Changes to a minibinder against 23S rRNA pseudouridine1911/1915/1917 synthase from Bacteroidota

Target sequence: MVFVDGKIASTATMIKGTERITYSPAIEVERGKKLVLKLEVVYEDDYLAIVNKPAGILVSGNSFKTITNALVLNLDRSGQVDVTKPQPVHRLDYPTTGLLLVGKTTSSILALNQLFQNKEIAKTYKAVTIGPMSIKGSINQTIDVKEAESFYEVLKTVPSARFGCLNLVKLVPTTGRRHQLRKHLSGIGNPIFGDLEYGQDNLILKGKGLYLHAFSLEFIHPFTHKRMHVKKNPPTKFDKIFAE

Starting binder: QLKEFVEQYLKVEKVLLKRLENGDDDEDFDAEIVMEHLKENHKNFVKQLKKFEKEEKKKKKKKKKKKKQ

Predicted structure:
Amino acid sequence: MVFVDGKIASTATMIKGTERITYSPAIEVERGKKLVLKLEVVYEDDYLAIVNKPAGILVSGNSFKTITNALVLNLDRSGQVDVTKPQPVHRLDYPTTGLLLVGKTTSSILALNQLFQNKEIAKTYKAVTIGPMSIKGSINQTIDVKEAESFYEVLKTVPSARFGCLNLVKLVPTTGRRHQLRKHLSGIGNPIFGDLEYGQDNLILKGKGLYLHAFSLEFIHPFTHKRMHVKKNPPTKFDKIFAE
Amino acid sequence: QLKEFVEQYLKVEKVLLKRLENGDDDEDFDAEIVMEHLKENHKNFVKQLKKFEKEEKKKKKKKKKKKKQ
Repeated sequence: MVFVDGKIASTATMIKGTERITYSPAIEVERGKKLVLKLEVVYEDDYLAIVNKPAGILVSGNSFKTITNALVLNLDRSGQVDVTKPQPVHRLDYPTTGLLLVGKTTSSILALNQLFQNKEIAKTYKAVTIGPMSIKGSINQTIDVKEAESFYEVLKTVPSARFGCLNLVKLVPTTGRRHQLRKHLSGIGNPIFGDLEYGQDNLILKGKGLYLHAFSLEFIHPFTHKRMHVKKNPPTKFDKIFAE
Repeated sequence: QLKEFVEQYLKVEKVLLKRLENGDDDEDFDAEIVMEHLKENHKNFVKQLKKFEKEEKKKKKKKKKKKKQ
């Protein structure tokens, strides 16, 4: 029995009025398992970490093979009194690579959620796109009837016998709709190279994966107050296209 | 203190629930990730309450032993 100054210590909480959120024993059993998968840790301190997500794995979900289940074996346990299981605070798509932000304490998870909610984390992506593009621009096409915005800048273009040309593109999304960069680039006629879902039928590269990479994160560290600028270059498959 | 632990739990839960309500305006938002944060926060809270209960029982045993002297 748990007493809390006249209030119940735990409750089922409705979030959208008609839905209930419950904690189940089956989830607790599943949490006991740890995935042995080596992750590249780009930054780590006593509060938070940034890992380089490989392609072809979910960040979180019901399956065992997730980044979340691999974190505990790749990160040091925090020495803070509010230490908790390491958890990502955002997601990347299954085929997307790059920087993923992780909280290691209850207070850091809270602070990082607030940074995302307040749009205080600047993010850039790098992608390879197909076909002629303006050197830079913005894409404002709505996604699921909601406002969306992505800025792009072409860094390099190479000819391609099969695809016409391929572009290395820096991307700055200012909104975070699901599959936003993939949908936006496809929508202007320049789909991301290797996109099986939003690519054009005759221009889909198969077998090499998606050429989309979460390149940089910029924010104020909520505990040290240092300005964080973390970058990680795309996988080597990008270099093979733009050699020289 | 127990009151402080409860207030901390409710503060964290309130912020995370608000993110679920407003989350489709946030980039890279995933409701399952925030739900896992809520589940882990609850698990940690229950663990702390059990620890607090053990410490209170120890204090009562010490009081009873000193009274018998």

All structures and binding outcomes here are computed predictions, not measurements.

1. Y9H + I33V. Binder Tyr9, in helix 1, has no lasting target contact, while Ile33, in helix 2, rests against target Ser60 and the Pro88–Arg91 loop. The variant is predicted to bind far worse than the starting design, which remains the reference. It has no reliable placement on the target. Shortening Ile33 may loosen the fit, but neither change is isolated.

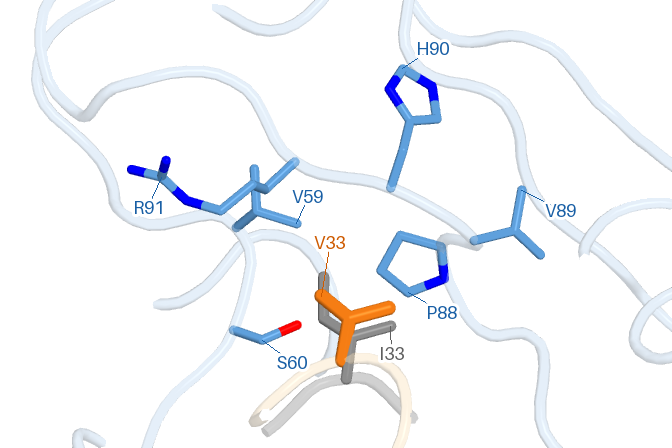
I33V beside target Ser60 and Pro88–Arg91, with the old side chain gray, the new one orange and target residues blue. Dashes in these pictures mark polar contacts in a single prediction; only those that persist from model to model count as bonds in the text.

2. F29L + F45W. Binder Phe29, in the loop between the helices, grazes target Arg91; Phe45, in helix 2, has no consistent partner. Computed binding goes down sharply, and no dependable pose emerges. Such sparse contacts do not explain the loss, though both phenylalanines might support the binder's own fold.

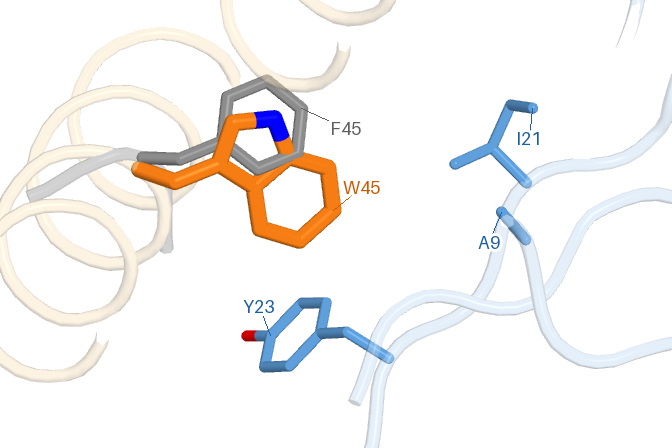
F45W near target Ala9, Ile21 and Tyr23.

3. V15F + E32D. Binder Val15, in helix 1, meets Leu110 and Gln114 on a target helix, and Glu32, in helix 2, makes no regular contact. Predicted affinity rises, and this variant becomes the reference. Phe15 keeps both partners and reaches target Asn113 and Gln117, while Asp32 only brushes Arg91. The ring's broader coverage probably outweighs losses elsewhere, including binder Arg19's hydrogen bond to the target Val89 backbone.

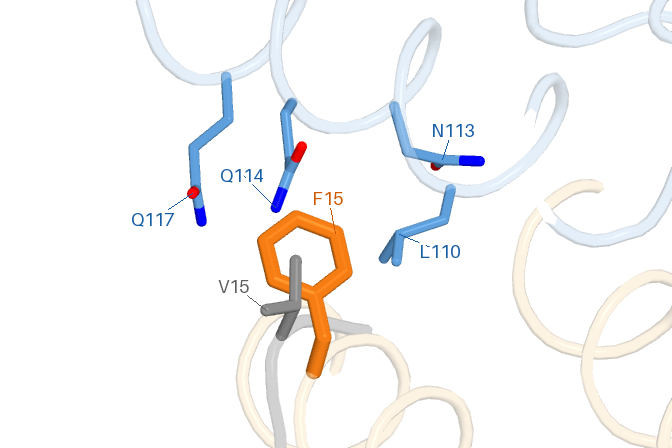
V15F with target Leu110, Asn113, Gln114 and Gln117.

4. R19E + F45W. Binder Arg19, in helix 1, hydrogen-bonds to target Asn113, and Phe45 now touches target Val2. This pair is predicted to bind much worse, and its position on the target is uncertain. Glutamate reverses the charge and shortens the reach, but tryptophan, shared with variant 2, could equally be responsible.

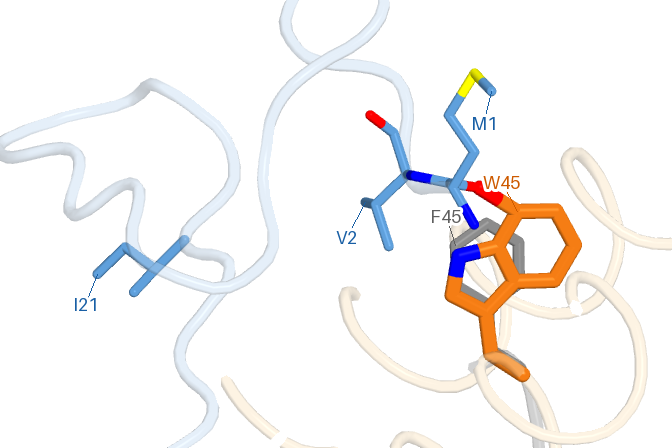
F45W near target Met1, Val2 and Ile21.

5. N44V + F45M. In helix 2, binder Asn44 hydrogen-bonds to target Thr84, and Phe45 lies against target Val2. Computed binding goes up, so both changes enter the reference. Val44 trades the hydrogen bond for close contact with target Asp82, Thr84 and Thr106, while Met45 only skims Val2. Binder Gln8 gains hydrogen bonds to target Asp82 and Thr106, and binder Lys11 reaches target Leu110. Valine plausibly suits the threonine methyl groups, although methionine may share the credit.

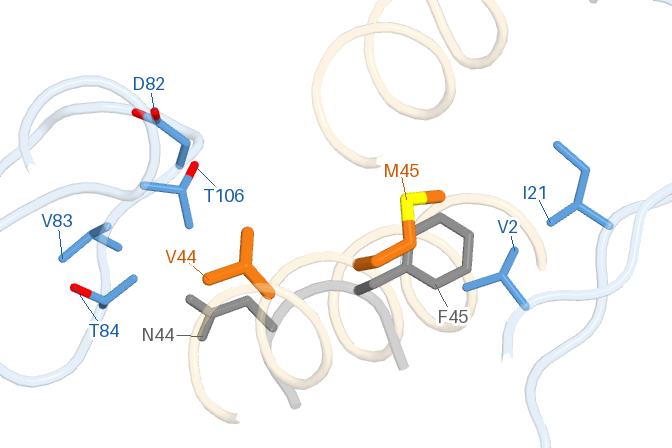
N44V + F45M with target Val2, Asp82, Thr84 and Thr106.

6. H37I + N41Y. Binder His37, in helix 2, sits among target Gln87, Val89 and Ile109 and hydrogen-bonds to Asn113 and the Pro88 backbone. A turn along, binder Asn41 touches target Thr106. Predicted affinity falls steeply, with no trustworthy pose. Isoleucine cannot supply histidine's hydrogen bonds, and tyrosine may crowd the site.

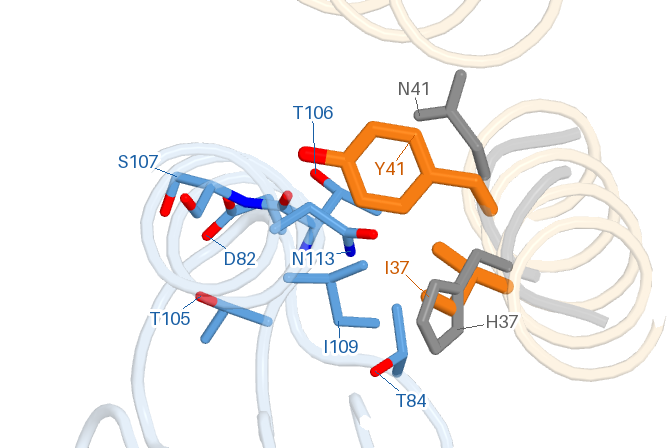
H37I + N41Y, laid onto the earlier design's pose, near target Thr106, Ile109 and Asn113.

7. H37T + H42V. Binder His37 bridges target Pro88 and Asn113; His42, also in helix 2, hydrogen-bonds to the target Met1 backbone and touches Tyr23. The variant is predicted to bind far worse. The binder shifts, with Thr37 retaining only target Ile109 and Val42 scarcely reaching Tyr23. Threonine is polar but probably too short to span histidine's partners.

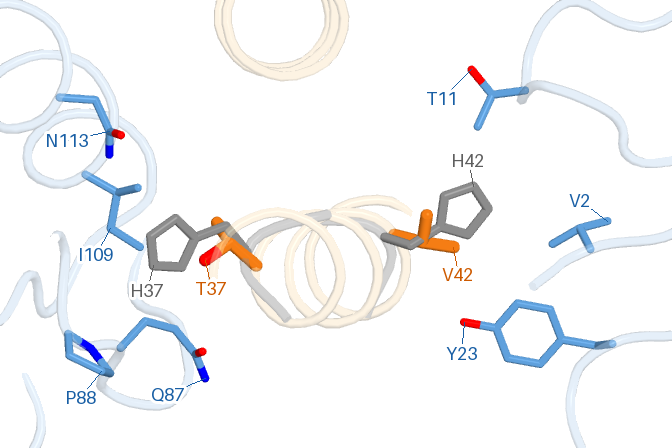
H37T + H42V with target Tyr23, Gln87, Pro88, Ile109 and Asn113.

8. Q8Y + H42V. Binder Gln8, in helix 1, hydrogen-bonds to target Asp82 and Thr106, as His42 does to the target Met1 backbone. Computed binding goes down. In a shifted pose, Tyr8 leans on target Leu110 and Val42 on Val2, which apparently fails to repay the lost hydrogen bonds. The drop is smaller than in variant 7, which shares H42V, suggesting that replacing His37 is costly.

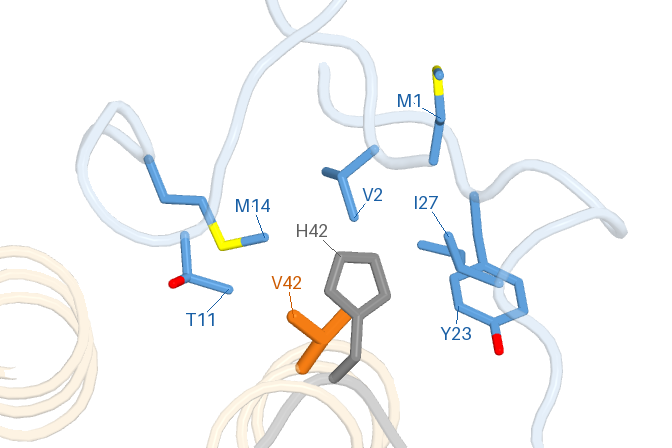
H42V near target Met1, Val2 and Tyr23.

9. E27A + L49I. Binder loop residue Glu27 forms a salt bridge with target Lys119 and touches Thr175; Leu49, in helix 2, brushes target Ile21–Tyr23. Predicted affinity is essentially unchanged, and the reference stays. Ala27 makes only faint contacts, while Ile49 settles against target Ile21 and Tyr23. Either the salt bridge contributes little or the added packing offsets its loss.

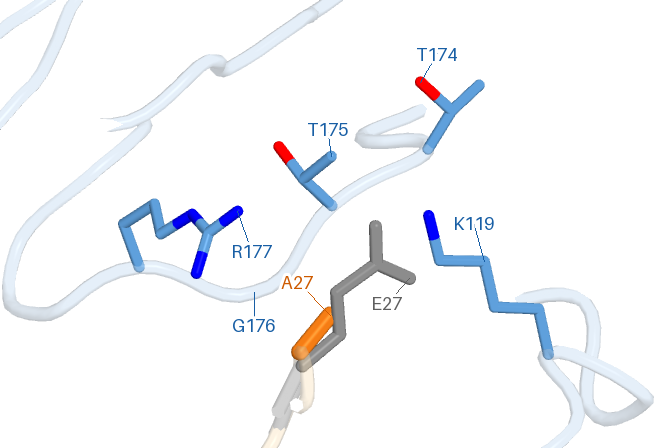
E27A beside target Lys119 and Thr174–Arg177.

10. E36R + L49D. In helix 2, binder Glu36 just reaches target Gln87, and Leu49 lightly touches target Ile21–Tyr23. Computed binding goes down by a wide margin. Arg36 hydrogen-bonds to target Ser60 and Gln87, but Asp49 finds no partner, the pose moves, and binder Glu27 loses target Lys119 and approaches the like-charged Asp93. The new bonds may come at the expense of the overall fit, and aspartate is a poor match for the nonpolar Ile21 patch.

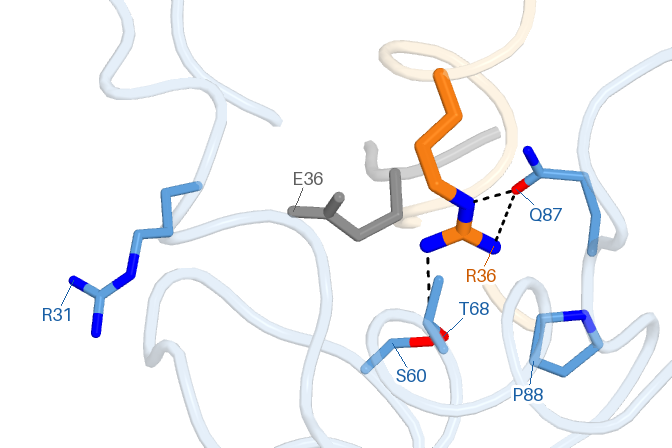
E36R with target Ser60, Thr68 and Gln87.

11. F15N + E36I. Binder Phe15 covers target Leu110, Asn113, Gln114 and Gln117, whereas Glu36 only grazes Gln87. Predicted affinity falls a long way. The binder moves, leaving Asn15 in faint contact with target Gln114 and Gln117, and Ile36 with Ser60 and Gln87. A small amide probably cannot replace the ring's surface, even beside polar residues.

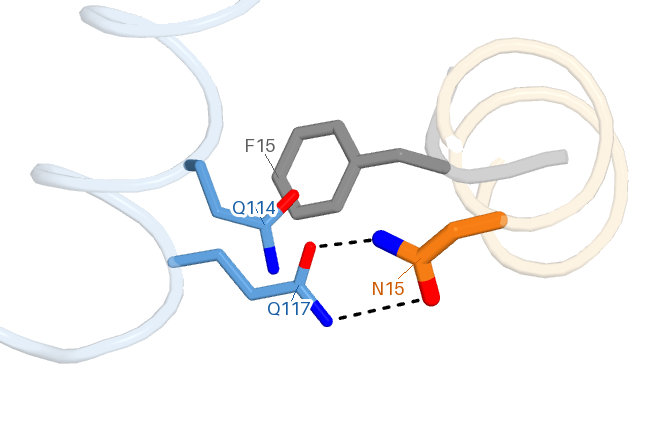
F15N near target Gln114 and Gln117, with the old binder laid onto the new pose.

12. D24Q + V34I. Binder Asp24, ending helix 1, hydrogen-bonds through its backbone to target Lys146; Val34, in helix 2, is at the fringe of target Asn113. The variant is predicted to bind about as well as the reference and is not kept. Gln24 preserves the bond, which needs no particular side chain, and Ile34 stays marginal. Binder Asp25 gains a salt bridge to target Lys146 as Glu27 loses its own to Lys119.

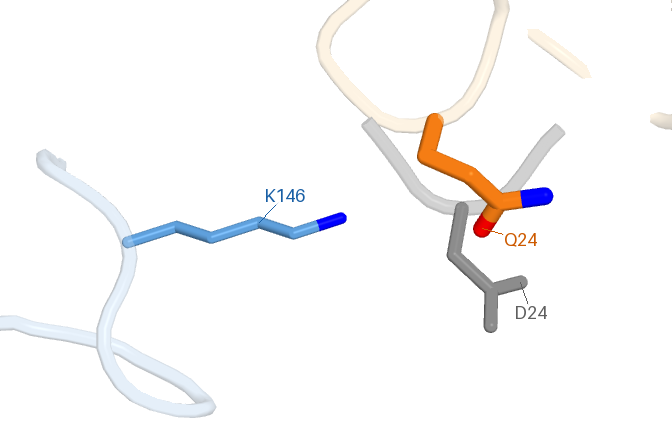
D24Q beside target Lys146.

13. V6L + Q8E. In helix 1, binder Val6 contacts target Ile15 and Ile21, and Gln8 bonds to target Asp82 and Thr106. Computed binding goes down heavily. Leu6 keeps only Ile15, Glu8 is left brushing target Gln114, and the displaced binder loses Phe15's contact with target Leu110 and Asn113. Glutamate lacks glutamine's hydrogen-bond donor and may be repelled by Asp82, though leucine could also contribute.

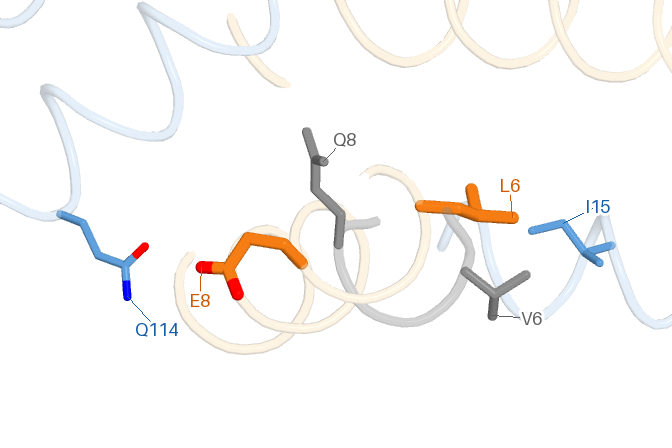
V6L + Q8E near target Ile15 and Gln114, with the old binder laid onto the new pose.

14. Q8H + K47R. Binder Gln8 bonds to target Asp82 and Thr106, while Lys47, in helix 2, lies near the like-charged target Arg77. The variant is predicted to bind better and takes over as the reference. His8 keeps the Thr106 bond and touches target Ser107. Arg47 remains near Arg77 but hydrogen-bonds to the backbone of target Val81 and Val83, and binder Phe5 gains contact with target Asp82. Arginine's branched donor group suits backbone carbonyls, but either change may drive the gain.

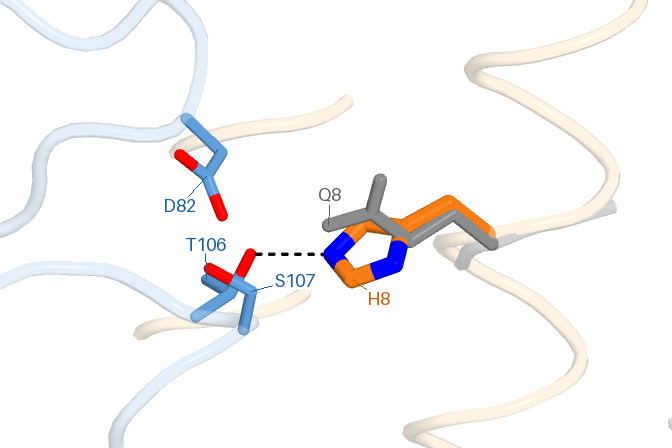
Q8H with target Asp82, Thr106 and Ser107.

15. K3E + F15V. Binder Lys3, early in helix 1, has no stable contact; Phe15 spans the target helix from Leu110 to Gln117. Predicted affinity falls. Glu3 just brushes target Gly17, and Val15 retreats to Leu110 and Gln114. This mirrors variant 3 and supports the inference that the ring's reach matters.

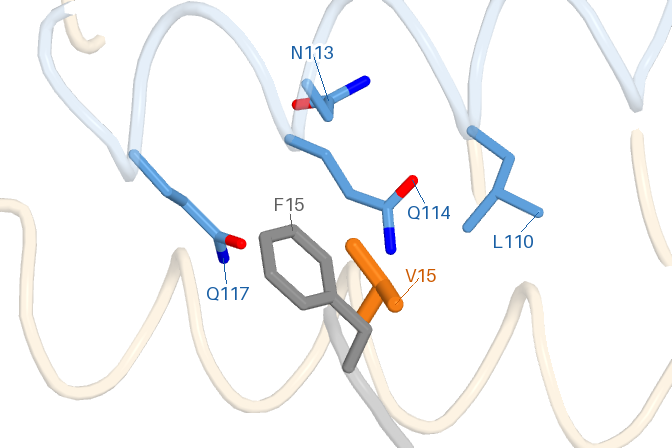
F15V with target Leu110, Asn113, Gln114 and Gln117.

16. G23D + I33V. Binder Gly23, late in helix 1, makes no persistent contact, and Ile33 lies along target Val89, His90 and Arg91. The pair is predicted to bind much worse. Asp23 finds no partner, and Val33 holds only Val89. Together with variant 1, this suggests that isoleucine's extra carbon helps fill the site.

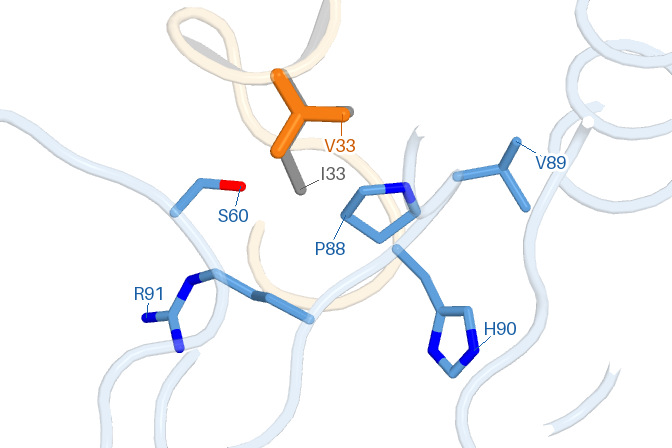
I33V beside target Ser60 and Pro88–Arg91.

17. Y9H + G23D. Binder Tyr9 now grazes target Val2, and Gly23 has no regular partner. Computed binding goes down. His9 hydrogen-bonds to target Thr106, but binder His8 loses that bond and binder Glu40 loses its bond to target Thr84; Asp23 remains unengaged. The histidines may compete for Thr106. Each change fares worse when paired with I33V, further implicating that shortening.

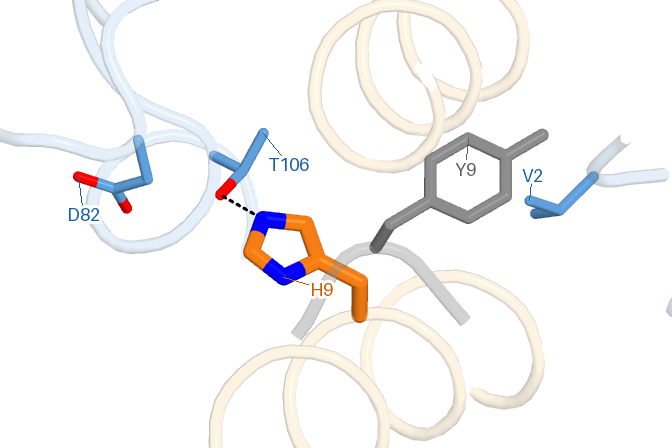
Y9H near target Val2, Asp82 and Thr106.

18. F15L + E36Y. Binder Phe15 lies across target Leu110, Asn113, Gln114 and Gln117, and Glu36 skims Gln87. Predicted affinity falls sharply. Leu15 retains only Leu110, and Tyr36 meets target Thr68 and Gln87. The pose shifts, pulling binder Phe5 off target Val81 and Asp82. Hydrophobicity alone seems insufficient at position 15, although every variant replacing Glu36 also shifts and does poorly.

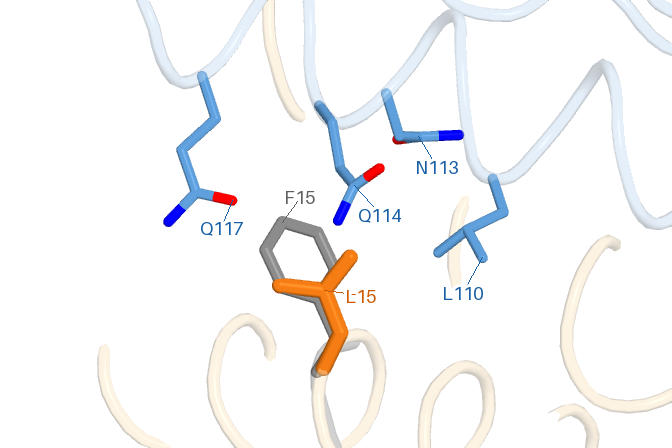
F15L with target Leu110, Asn113, Gln114 and Gln117.

The best design is variant 14, carrying Q8H + V15F + E32D + N44V + F45M + K47R. It is predicted to bind far better than the start, with a confidently modelled interface.

Final binder: QLKEFVEHYLKVEKFLLKRLENGDDDEDFDADIVMEHLKENHKVMVRQLKKFEKEEKKKKKKKKKKKKQ

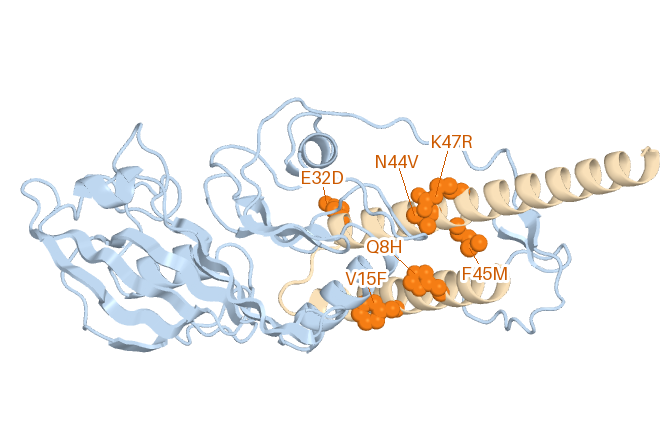
The final complex, with the target pale blue, the binder pale orange and side chains that differ from the start as orange spheres.

The predictions favor a binder that covers the target's Thr106–Gln117 helix and Val81–Arg91 loop together. On the binder, they favor phenylalanine at 15 across the target helix, isoleucine at 33 against target Val89–Arg91, and histidine at 37 bridging the target's Pro88 backbone and Asn113. Around target Val81–Thr84 and Thr106, the favored combination is histidine at 8 for hydrogen bonding, compact valine at 44 and arginine at 47 to reach the backbone. The final model also retains a hydrogen bond from binder Arg19 to target Asn113, and salt bridges from binder Asp28, Asp30 and Lys43 to target Lys123, Arg91 and Glu30, respectively.

The predictions disfavor smaller side chains at binder positions 15, 33 and 37, an acid at 8, tryptophan at 45, and replacement of Glu36 or His42, while positions 24, 27 and 34 appear tolerant. Because the changes come in pairs, each of these preferences is an inference.